Client: The target is the plasmid pRiA4b Orf3-like domain-containing protein.

Target sequence: MTDQIVRIRITLDDMQPAIWRRVELPASNSLRTLHLAIQAVMLFENYHLFRFDVGEASYGIPLDDDWMGPPTRDAANIRLGKLIERGVTTFIYTYDFGDDWRHSVEIEGVFPAESETDYPRFVDGERRAPPEDVGGLPGFEEFLDAVAKPRHSARKSMLEWYGRPFDPADISPDEIHTRMAKLAKRRAQGKTAHAKSLST

Starting nanobody, numbered sequentially along the chain: EVQLVESGGGLVQPGGSLRLSCAASGFTFSFHLMHWVRQAPGKGLEWIGRIIFRGRTDYAPSLKSLVTISRDNSKNTLYLQMNSLRAEDTATYYCVRIESSSRYGLFQHWGQGTTVTVSS

Modelled complex:
């Protein structure tokens, strides 16, 4: 059996220098799993709604009274492999409809799974992603300016609000790897439980 | 308290133009994207478009040649310009701000709406 691995680049729109990540997921994984991988590699907290816009289709968490576009389909019900079969190479991921963190998502390639490698996995990336609830691009621009200037009047209050160190160049790779390993472990545990239920 | 107040609606003849305004208060207007939405009598809500940080706009595909959304951050005002109006553009027009979202839904603020009637 050949399980195909999809290499995906995720770039936060409208930021310079670019904030981006690269991940690898099985083609059998859904857009729901891709959402969880993006949350992990950007160090987001999954507090908010999300949406993938793939051509004219939208995937996320279905809601009643979703007036913002076409009805949102369940992201769990569409696999990366199906998008590739349809010729999809790029699409949009938006996290938090208030802060509007829009990401350009690009399928970079498809490869056979490597032996002794757990998936989903983090590959590489640059630049620290925005703090959760910082107030979108304008709030993040203010946050970055305050953190960059030792004597900025808002520096102390913003760092106290954030509650942890912030270095624009440090993506915290150890934390990313920990979150991604947890995602890969939960997927493996689900497969084991399912296999047991079938063996009577 | 967040307040959104639409104005500029009224009776207009087919082929006419109309500019709607939305006066915003109670939040930092320039930090937030804003939406326009309309509801024709007896119909559901129809998204018109949005204007995001620094003024980029996105429109419903069926409307993008007919409408223009703009903002004036110095006046805390959102605008909707509509051209070549037809009877089917008769609706109540709302400006909307999404404050945040959760897995259980949207936290959103709506104005009272302004009614546009296009009558031959």
């Amino acid at each position: 059996m050949t399980d195909q691995i999809v290499r995906i680049r995720i770039t936060l729109d409208d930021m310079q220098p670019a904030i981006w990540r690269r991940v690898e997921l099985p083609a059998s994984n859904s857009l729901r799993t891709l959402h969880l991988a993006i949350q992990a590699v950007m160090l987001f907290e999954n507090y908010h709604l999300f949406r993938f816009d793939v051509g004219e289709a939208s995937y996320g968490i279905p809601l009643d009274d979703d007036w913002m576009g076409p009805p949102t389909r369940d992201a769990a019900n569409i696999r990366l492999g199906k998008l590739i079969e349809r010729g999809v190479t790029t699409f949009i991921y938006t996290y938090d409809f208030g802060d509007d963190w829009r990401h350009s998502v690009e399928i970079e390639g498809v490869f056979p799974a490597e032996s002794e490698t757990d998936y989903p996995r983090f590959v590489d990336g640059e630049r620290r992603a925005p703090p959760e609830d910082v107030g979108g691009l304008p709030g993040f621009e203010e946050f970055l300016d305050a953190v960059a200037k030792p004597r900025h009047s808002a520096r102390k209050s913003m760092l106290e609000w954030y509650g942890r160190p912030f270095d624009p160049a440090d993506i915290s790779p150890d934390e990313i790897h920990t979150r991604m390993a947890k995602l890969a472990k939960r997927r493996a545990q689900g497969k084991t439980a399912h296999a047991k239920s079938l063996s009577t | 308290e967040v307040q959104l107040v639409e104005s500029g609606g009224g009776l207009v003849q087919p082929g006419g133009s109309l500019r709607l305004s939305c006066a915003a208060s109670g939040f930092t207007f320039s930090f937030h994207l804003m939406h326009w939405v309309r509801q024709a009598p007896g119909k559901g809500l129809e998204w018109i478009g949005r204007i995001i940080f620094r003024g980029r706009t996105d429109y419903a595909p069926s409307l993008k040649s007919l409408v223009t959304i703009s903002r004036d951050n110095s006046k805390n005002t959102l605008y909707l310009q509509m051209n070549s109006l037809r009877a089917e553009d008769t609706a109540t027009y709302y400006c909307v701000r999404i404050e945040s979202s959760s897995r259980y839904g949207l936290f959103q603020h709506w104005g009272q709406g302004t009614t546009v009637t296009v009558s031959s």

Consultant: Every structure and binding outcome here is a prediction, with no measurement behind it.

Client: The first step is H35→W. Binder H35, in CDR1, rests against target W67 and M68. What is your verdict: tighter, looser, or the same binding?

Consultant: Predicted to be far looser, so the parent sequence stays. The variant has no reliably modelled bound position. Tryptophan is probably too bulky for a space shared with the target's own tryptophan.

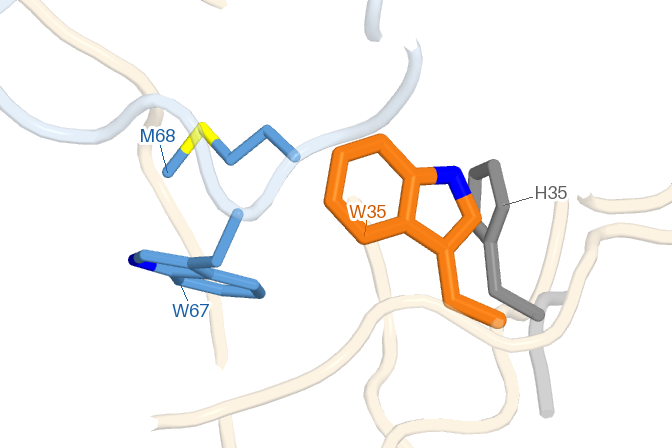
H35→W beside target W67 and M68, with the old side chain gray, the new one orange and target residues blue. The close-ups each come from a single predicted structure, whose polar contacts are dashed; the text follows the consensus of the predictions, so the two can differ.

Client: Binder L33, also in CDR1, lies against target D100. Would L33→D outcompete the parent sequence?

Consultant: No, it is expected to lose. The aspartate puts a negative charge close to target D100, so repulsion likely replaces a comfortable packing contact.

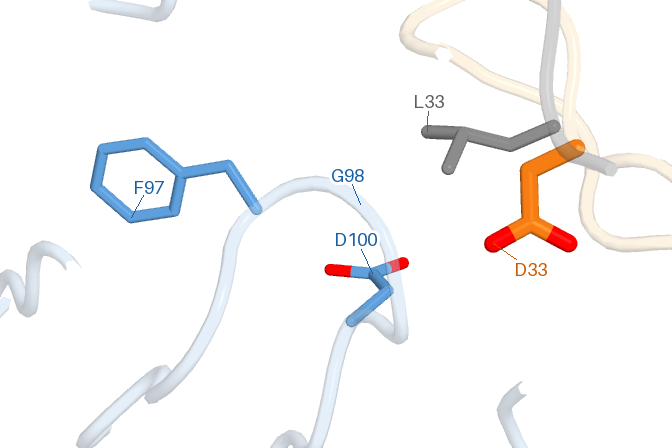
L33→D with target F97, G98 and D100.

Client: Consider S100→R in CDR3, where the serine only grazes target G98. Does it raise, lower, or preserve binding?

Consultant: It preserves predicted binding and is not carried forward. The arginine merely brushes target H48 and D133, apparently finding no firm partner for its charge.

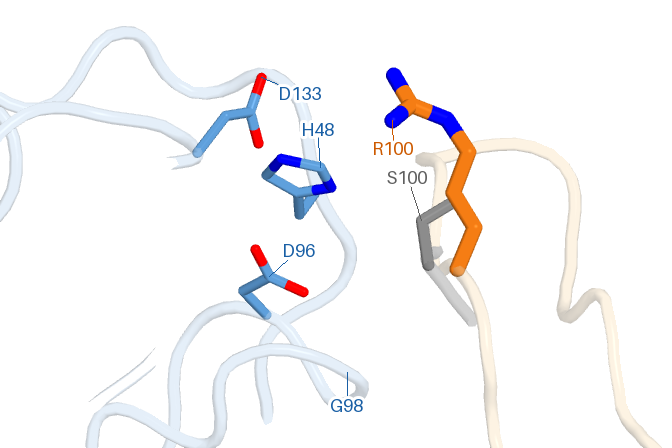
S100→R with target H48, D96, G98 and D133.

Client: Binder L106, in CDR3, nestles against target L49, M68 and F97. Give me a call on L106→V: keep, cut, or indifferent?

Consultant: Indifferent; computed binding is flat, so leucine stays. The shorter valine only skims target L49, L63 and F97, which suggests that close packing here is dispensable.

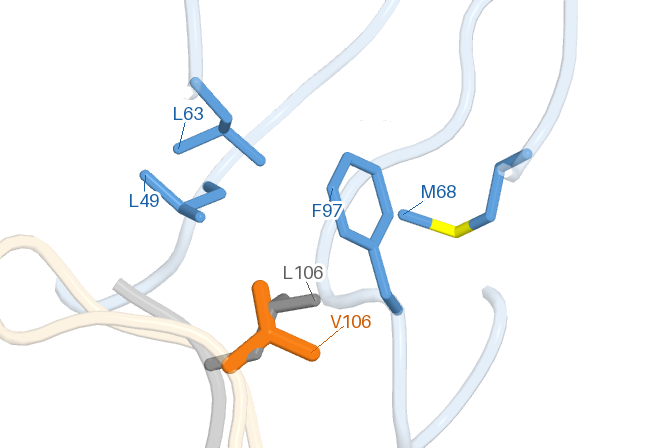
L106→V with target L49, L63, M68 and F97.

Client: Binder I52, in CDR2, scarcely reaches target D100. Suppose I claim that I52→N makes a better binder. Agree or disagree?

Consultant: Agree, it is predicted to bind better, and it joins the parent sequence. The asparagine hydrogen-bonds to target D14, and binder R54 gains a bond to that residue's backbone. A small polar side chain plausibly suits these acidic loops better than a hydrophobic one.

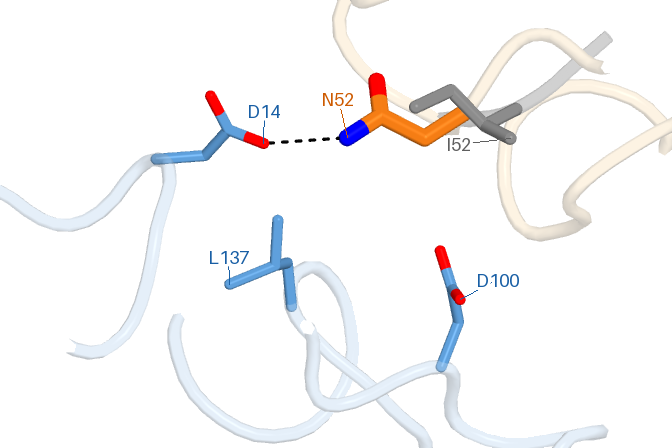
I52→N with target D14, D100 and L137.

Client: Binder F29, in CDR1, has no stable contact with the target. Is F29→I tighter, looser, or the same?

Consultant: Looser, by prediction, so the parent sequence stands. Isoleucine makes no stable contact either. Binder F31 loses target E142 while binder F53 picks up target D99, but these shifts do not clearly explain the decline.

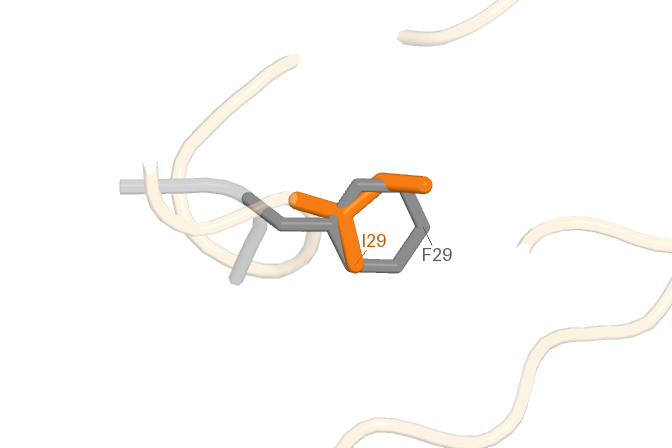
F29→I, with no target residue close enough to draw.

Client: Binder Q108, in CDR3, leans on target W67 and hydrogen-bonds to it. Would Q108→D beat the parent sequence?

Consultant: No, the prediction has it losing. Aspartate has no lasting hold on the target, and binder H35 also comes away from target W67 and M68. The shorter, charged side chain probably cannot reach the tryptophan as glutamine does.

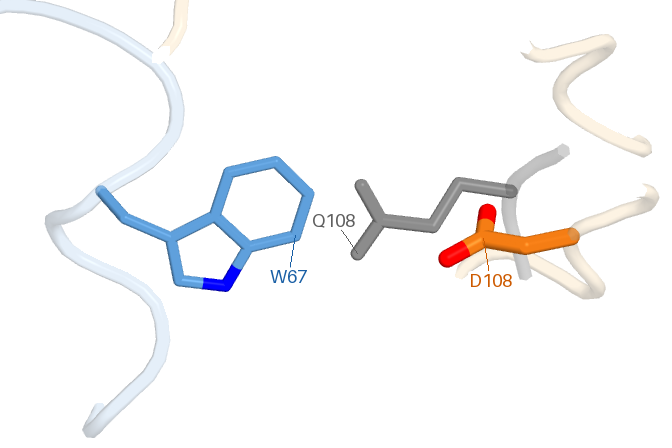
Q108→D with target W67.

Client: Take S102→V in CDR3, where the serine lightly touches target Y47, H48 and L49. Does it raise, lower, or preserve binding?

Consultant: It lowers modelled binding and is dropped. Valine settles against target Y47 and H48, with a backbone hydrogen bond to the former. However, binder S101 loses its contacts with target H48 and L49, and binder N52 its bond to target D14. The local gain may come at the expense of the wider fit.

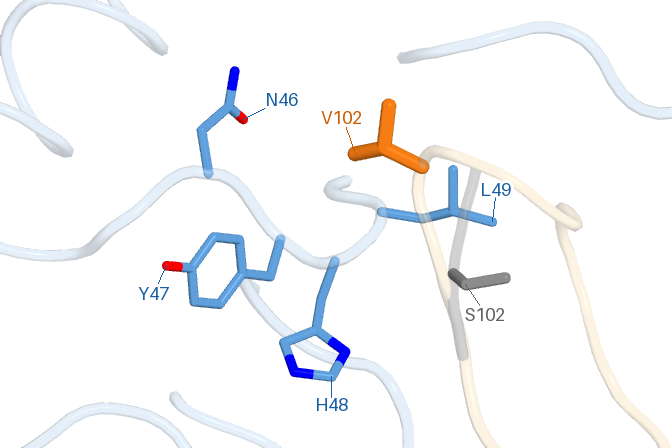
S102→V with target N46, Y47, H48 and L49.

Client: Binder N52 hydrogen-bonds to target D14. What is your call on N52→D: keep, cut, or indifferent?

Consultant: Indifferent; predicted binding is level, and asparagine stays. Aspartate holds no steady contact, yet does about as well. The advantage over isoleucine may therefore owe more to small size and polarity than to that particular hydrogen bond.

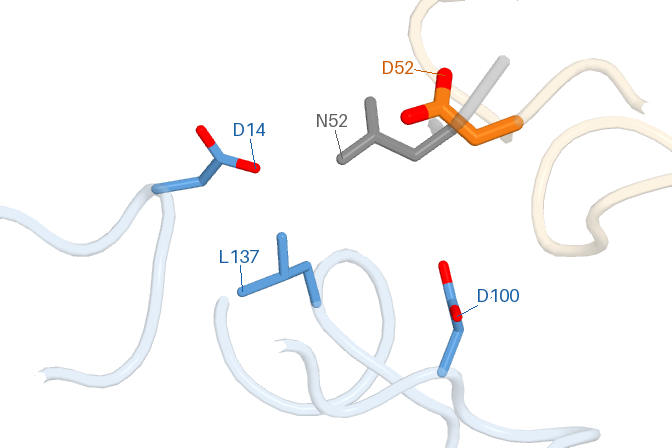
N52→D with target D14, D100 and L137.

Client: Binder G105, in CDR3, just skirts target L49 and L63. My claim is that G105→Y binds better than the parent sequence. Do you agree?

Consultant: I disagree; it is computed to be about equal and is not adopted. Neighbouring binder residues rearrange their hydrogen bonds, but the tyrosine only grazes target L49, so its ring seems to add little.

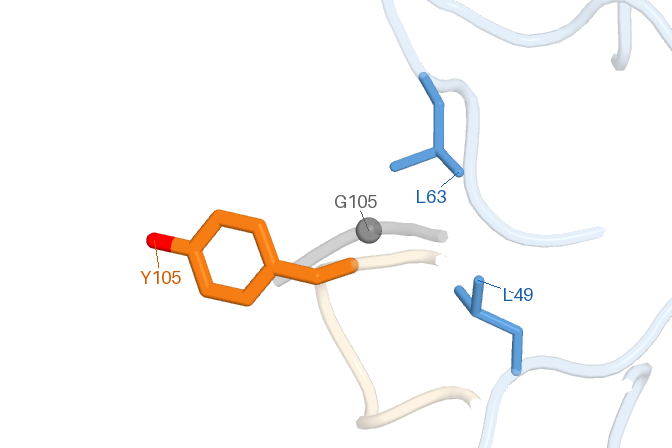
G105→Y with target L49 and L63.

Client: This step pairs S101→M with Q108→L, both in CDR3. Binder S101 hydrogen-bonds with target H48 and F97 and rests on target L49 and F97, while binder Q108 holds target W67. Tighter, looser, or the same?

Consultant: Looser in the prediction, so neither is kept. Methionine finds no stable contact, and leucine still touches target W67 but cannot hydrogen-bond through its side chain. Losing polar contacts is a likely cause, though the blame cannot be divided between the mutations.

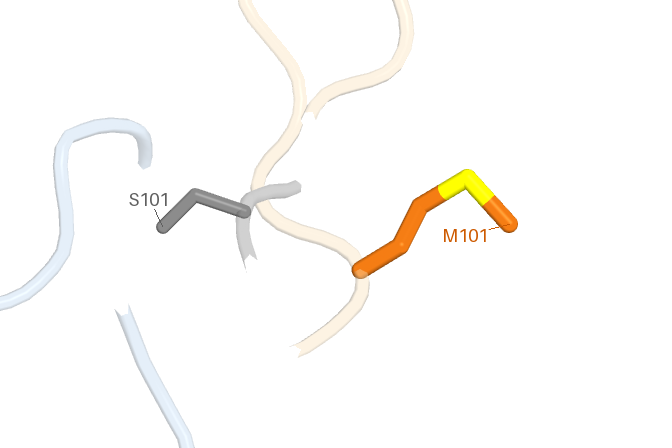
S101→M, with the old binder laid onto the new pose and no target residue near enough to draw.

Client: Now F29→I together with G105→P. Binder F29 has no steady target partner, and binder G105 brushes target L49 and L63. Would this variant outcompete the parent sequence?

Consultant: Yes, it is predicted to, and both mutations are carried forward. Neither new residue contacts the target steadily. Elsewhere, binder W47 and P61 gain target P70 and binder F53 gains target D99, while binder F31 lets go of target P138 and E142. Since F29→I alone fares worse, the comparison points to proline, at least alongside I29. It may stiffen CDR3 and adjust how the nanobody sits.

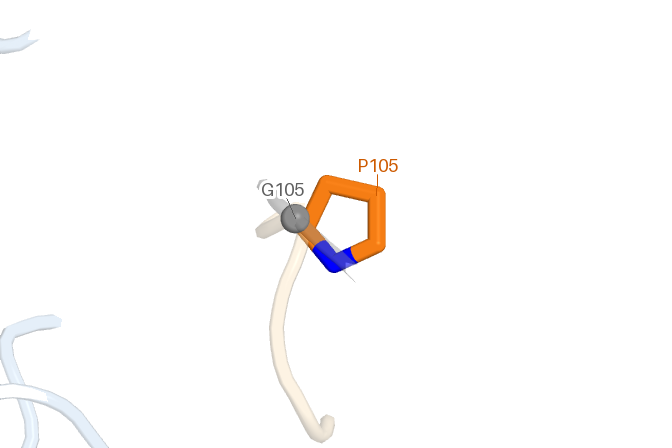
G105→P, with the old binder laid onto the new pose and no target residue near enough to draw.

Client: Consider L33→Y, where the binder's leucine still lies against target D100. Does it raise, lower, or preserve binding?

Consultant: It lowers predicted binding sharply, so leucine remains. Tyrosine touches target D99 and D100, but binder F53 loses target D99 and G136, and binder W47 loses target P70. The large ring may crowd its neighbours out of place. Together with the aspartate result, this suggests a site for a medium-sized, uncharged side chain.

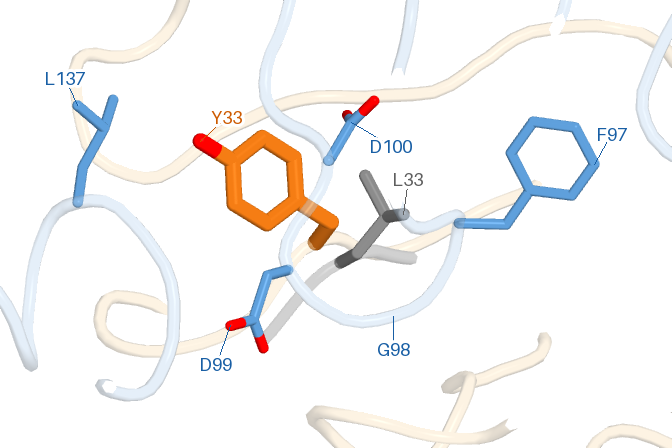
L33→Y with target F97, G98, D99, D100 and L137.

Client: Binder F53, in CDR2, lies across target D99, G136, L137 and P138. Keep, cut, or indifferent on F53→Y?

Consultant: Keep; modelled binding improves, and this becomes the parent sequence. The ring still rests on target L137 and P138, and the tyrosine adds a hydrogen bond to target E141 in the same helical stretch. Its hydroxyl likely supplies a partner for that carboxylate while the ring retains the hydrophobic contact.

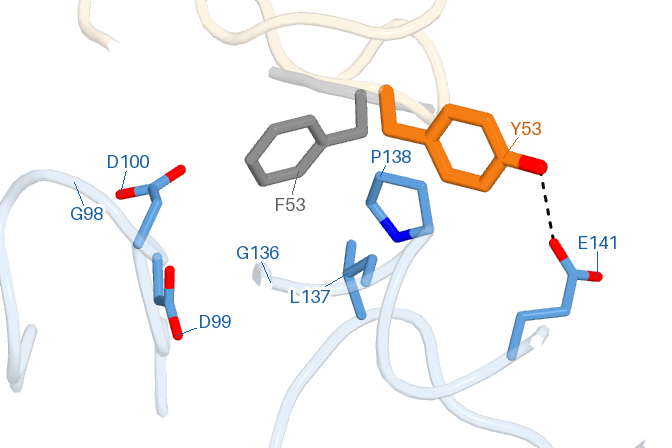
F53→Y with target residues including D99, G136, L137, P138 and E141.

Client: Binder Q108 now touches target W67 and M68 and still hydrogen-bonds to the tryptophan. I claim Q108→H is a better binder. Agree or disagree?

Consultant: Disagree; it is predicted to bind far worse and is discarded. Histidine stays against target W67 but loses the hydrogen bond and the contact with target M68. Aspartate, leucine and histidine all lack that bond, which suggests it matters, although the contacts do not explain why this drop is so large.

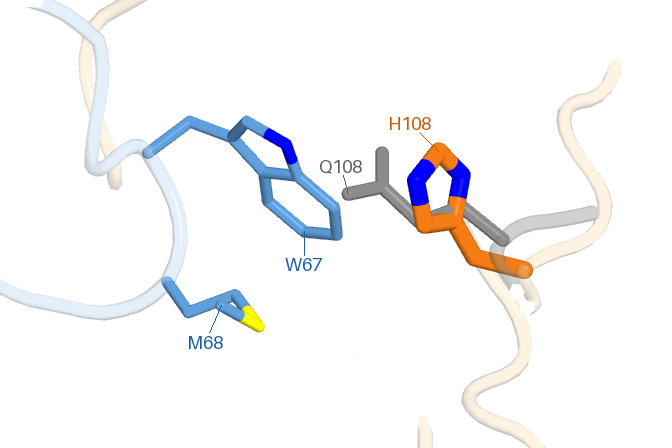
Q108→H with target W67 and M68.

Client: Binder L106 now sits against target M68, F97 and G98. Your verdict on L106→Y: tighter, looser, or the same?

Consultant: About the same, as computed, so leucine is retained. Tyrosine keeps those contacts and adds a hydrogen bond to the backbone of target F97. Burying a hydroxyl may cost about what the bond returns. With valine also neutral, the position looks tolerant of size.

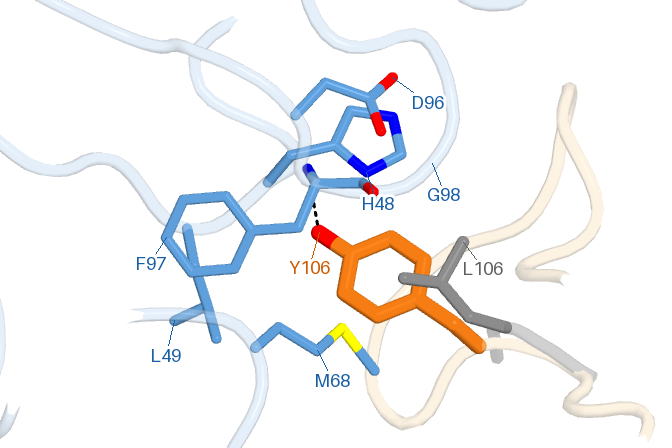
L106→Y with target residues including M68, F97 and G98.

Client: Binder R56, in CDR2, touches target D13, D14 and R102, forming a salt bridge with D14 despite the like charge of R102. Would R56→Y outcompete the parent sequence?

Consultant: No, it is expected to lose. Tyrosine keeps only the contact with target R102. Binder N52 also loses its bond to target D14, binder Y53 its bond to target E141, and binder D58 its salt bridge with target R102, although other hydrogen bonds form. The arginine's pairing with target D14 probably helps position CDR2, outweighing the nearby repulsion.

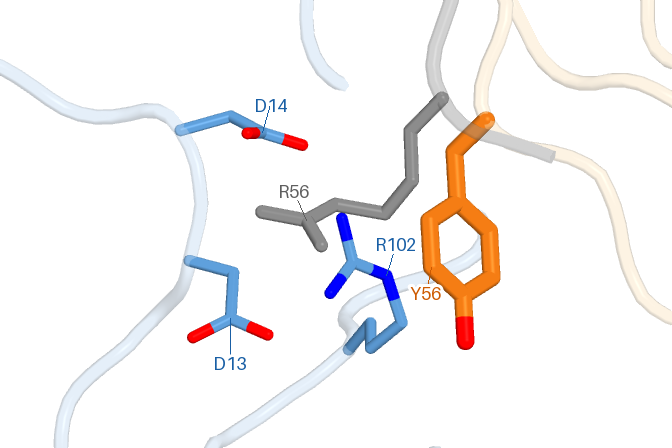
R56→Y with target D13, D14 and R102.

Client: Which design comes out best overall?

Consultant: The one carrying F29→I, I52→N, F53→Y and G105→P. It is predicted to bind far better than the starting nanobody, and its interface is modelled with confidence.

Final sequence: EVQLVESGGGLVQPGGSLRLSCAASGFTISFHLMHWVRQAPGKGLEWIGRINYRGRTDYAPSLKSLVTISRDNSKNTLYLQMNSLRAEDTATYYCVRIESSSRYPLFQHWGQGTTVTVSS

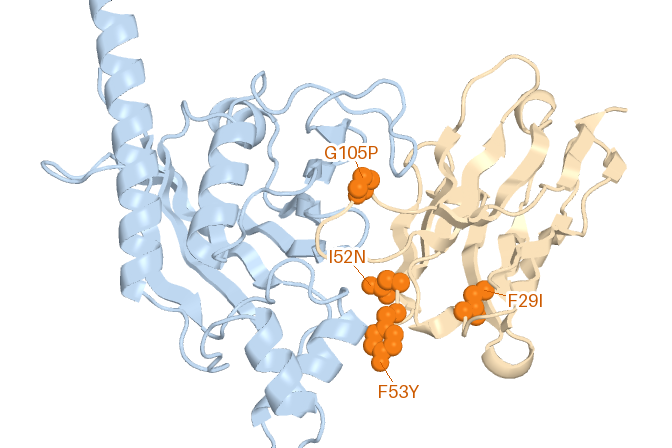
The whole final complex, with the target pale blue, the binder pale orange and the side chains that differ from the start as orange spheres.

Client: So what does this target want from a binder?

Consultant: The predictions favor a largely hydrophobic cradle around target W67 and M68. Binder H35, V37, L45, W47, V96, I98, Q108 and W110 form it, though only positions 35 and 108 among these are probed by mutation. They favor the compact histidine at 35 and a glutamine at 108 that can hydrogen-bond to the tryptophan.

Toward the target's acidic loops and its helix, they favor a binder with leucine at 33, a small polar residue at 52, tyrosine at 53 to reach target E141, and arginine at 56 to pair with target D14. Binder R50, R54 and D58 add modelled salt bridges to target D100, E141 and R102, respectively. Proline at binder position 105, together with isoleucine at 29, appears to help indirectly, while binder positions 100 and 106 tolerate the substitutions tried.

The predictions argue against extra bulk at binder positions 33 and 35, a negative charge at 33, valine at 102, and replacing Q108 or R56. They also favor judging a mutation by the whole interface, since a new local contact can come with losses elsewhere.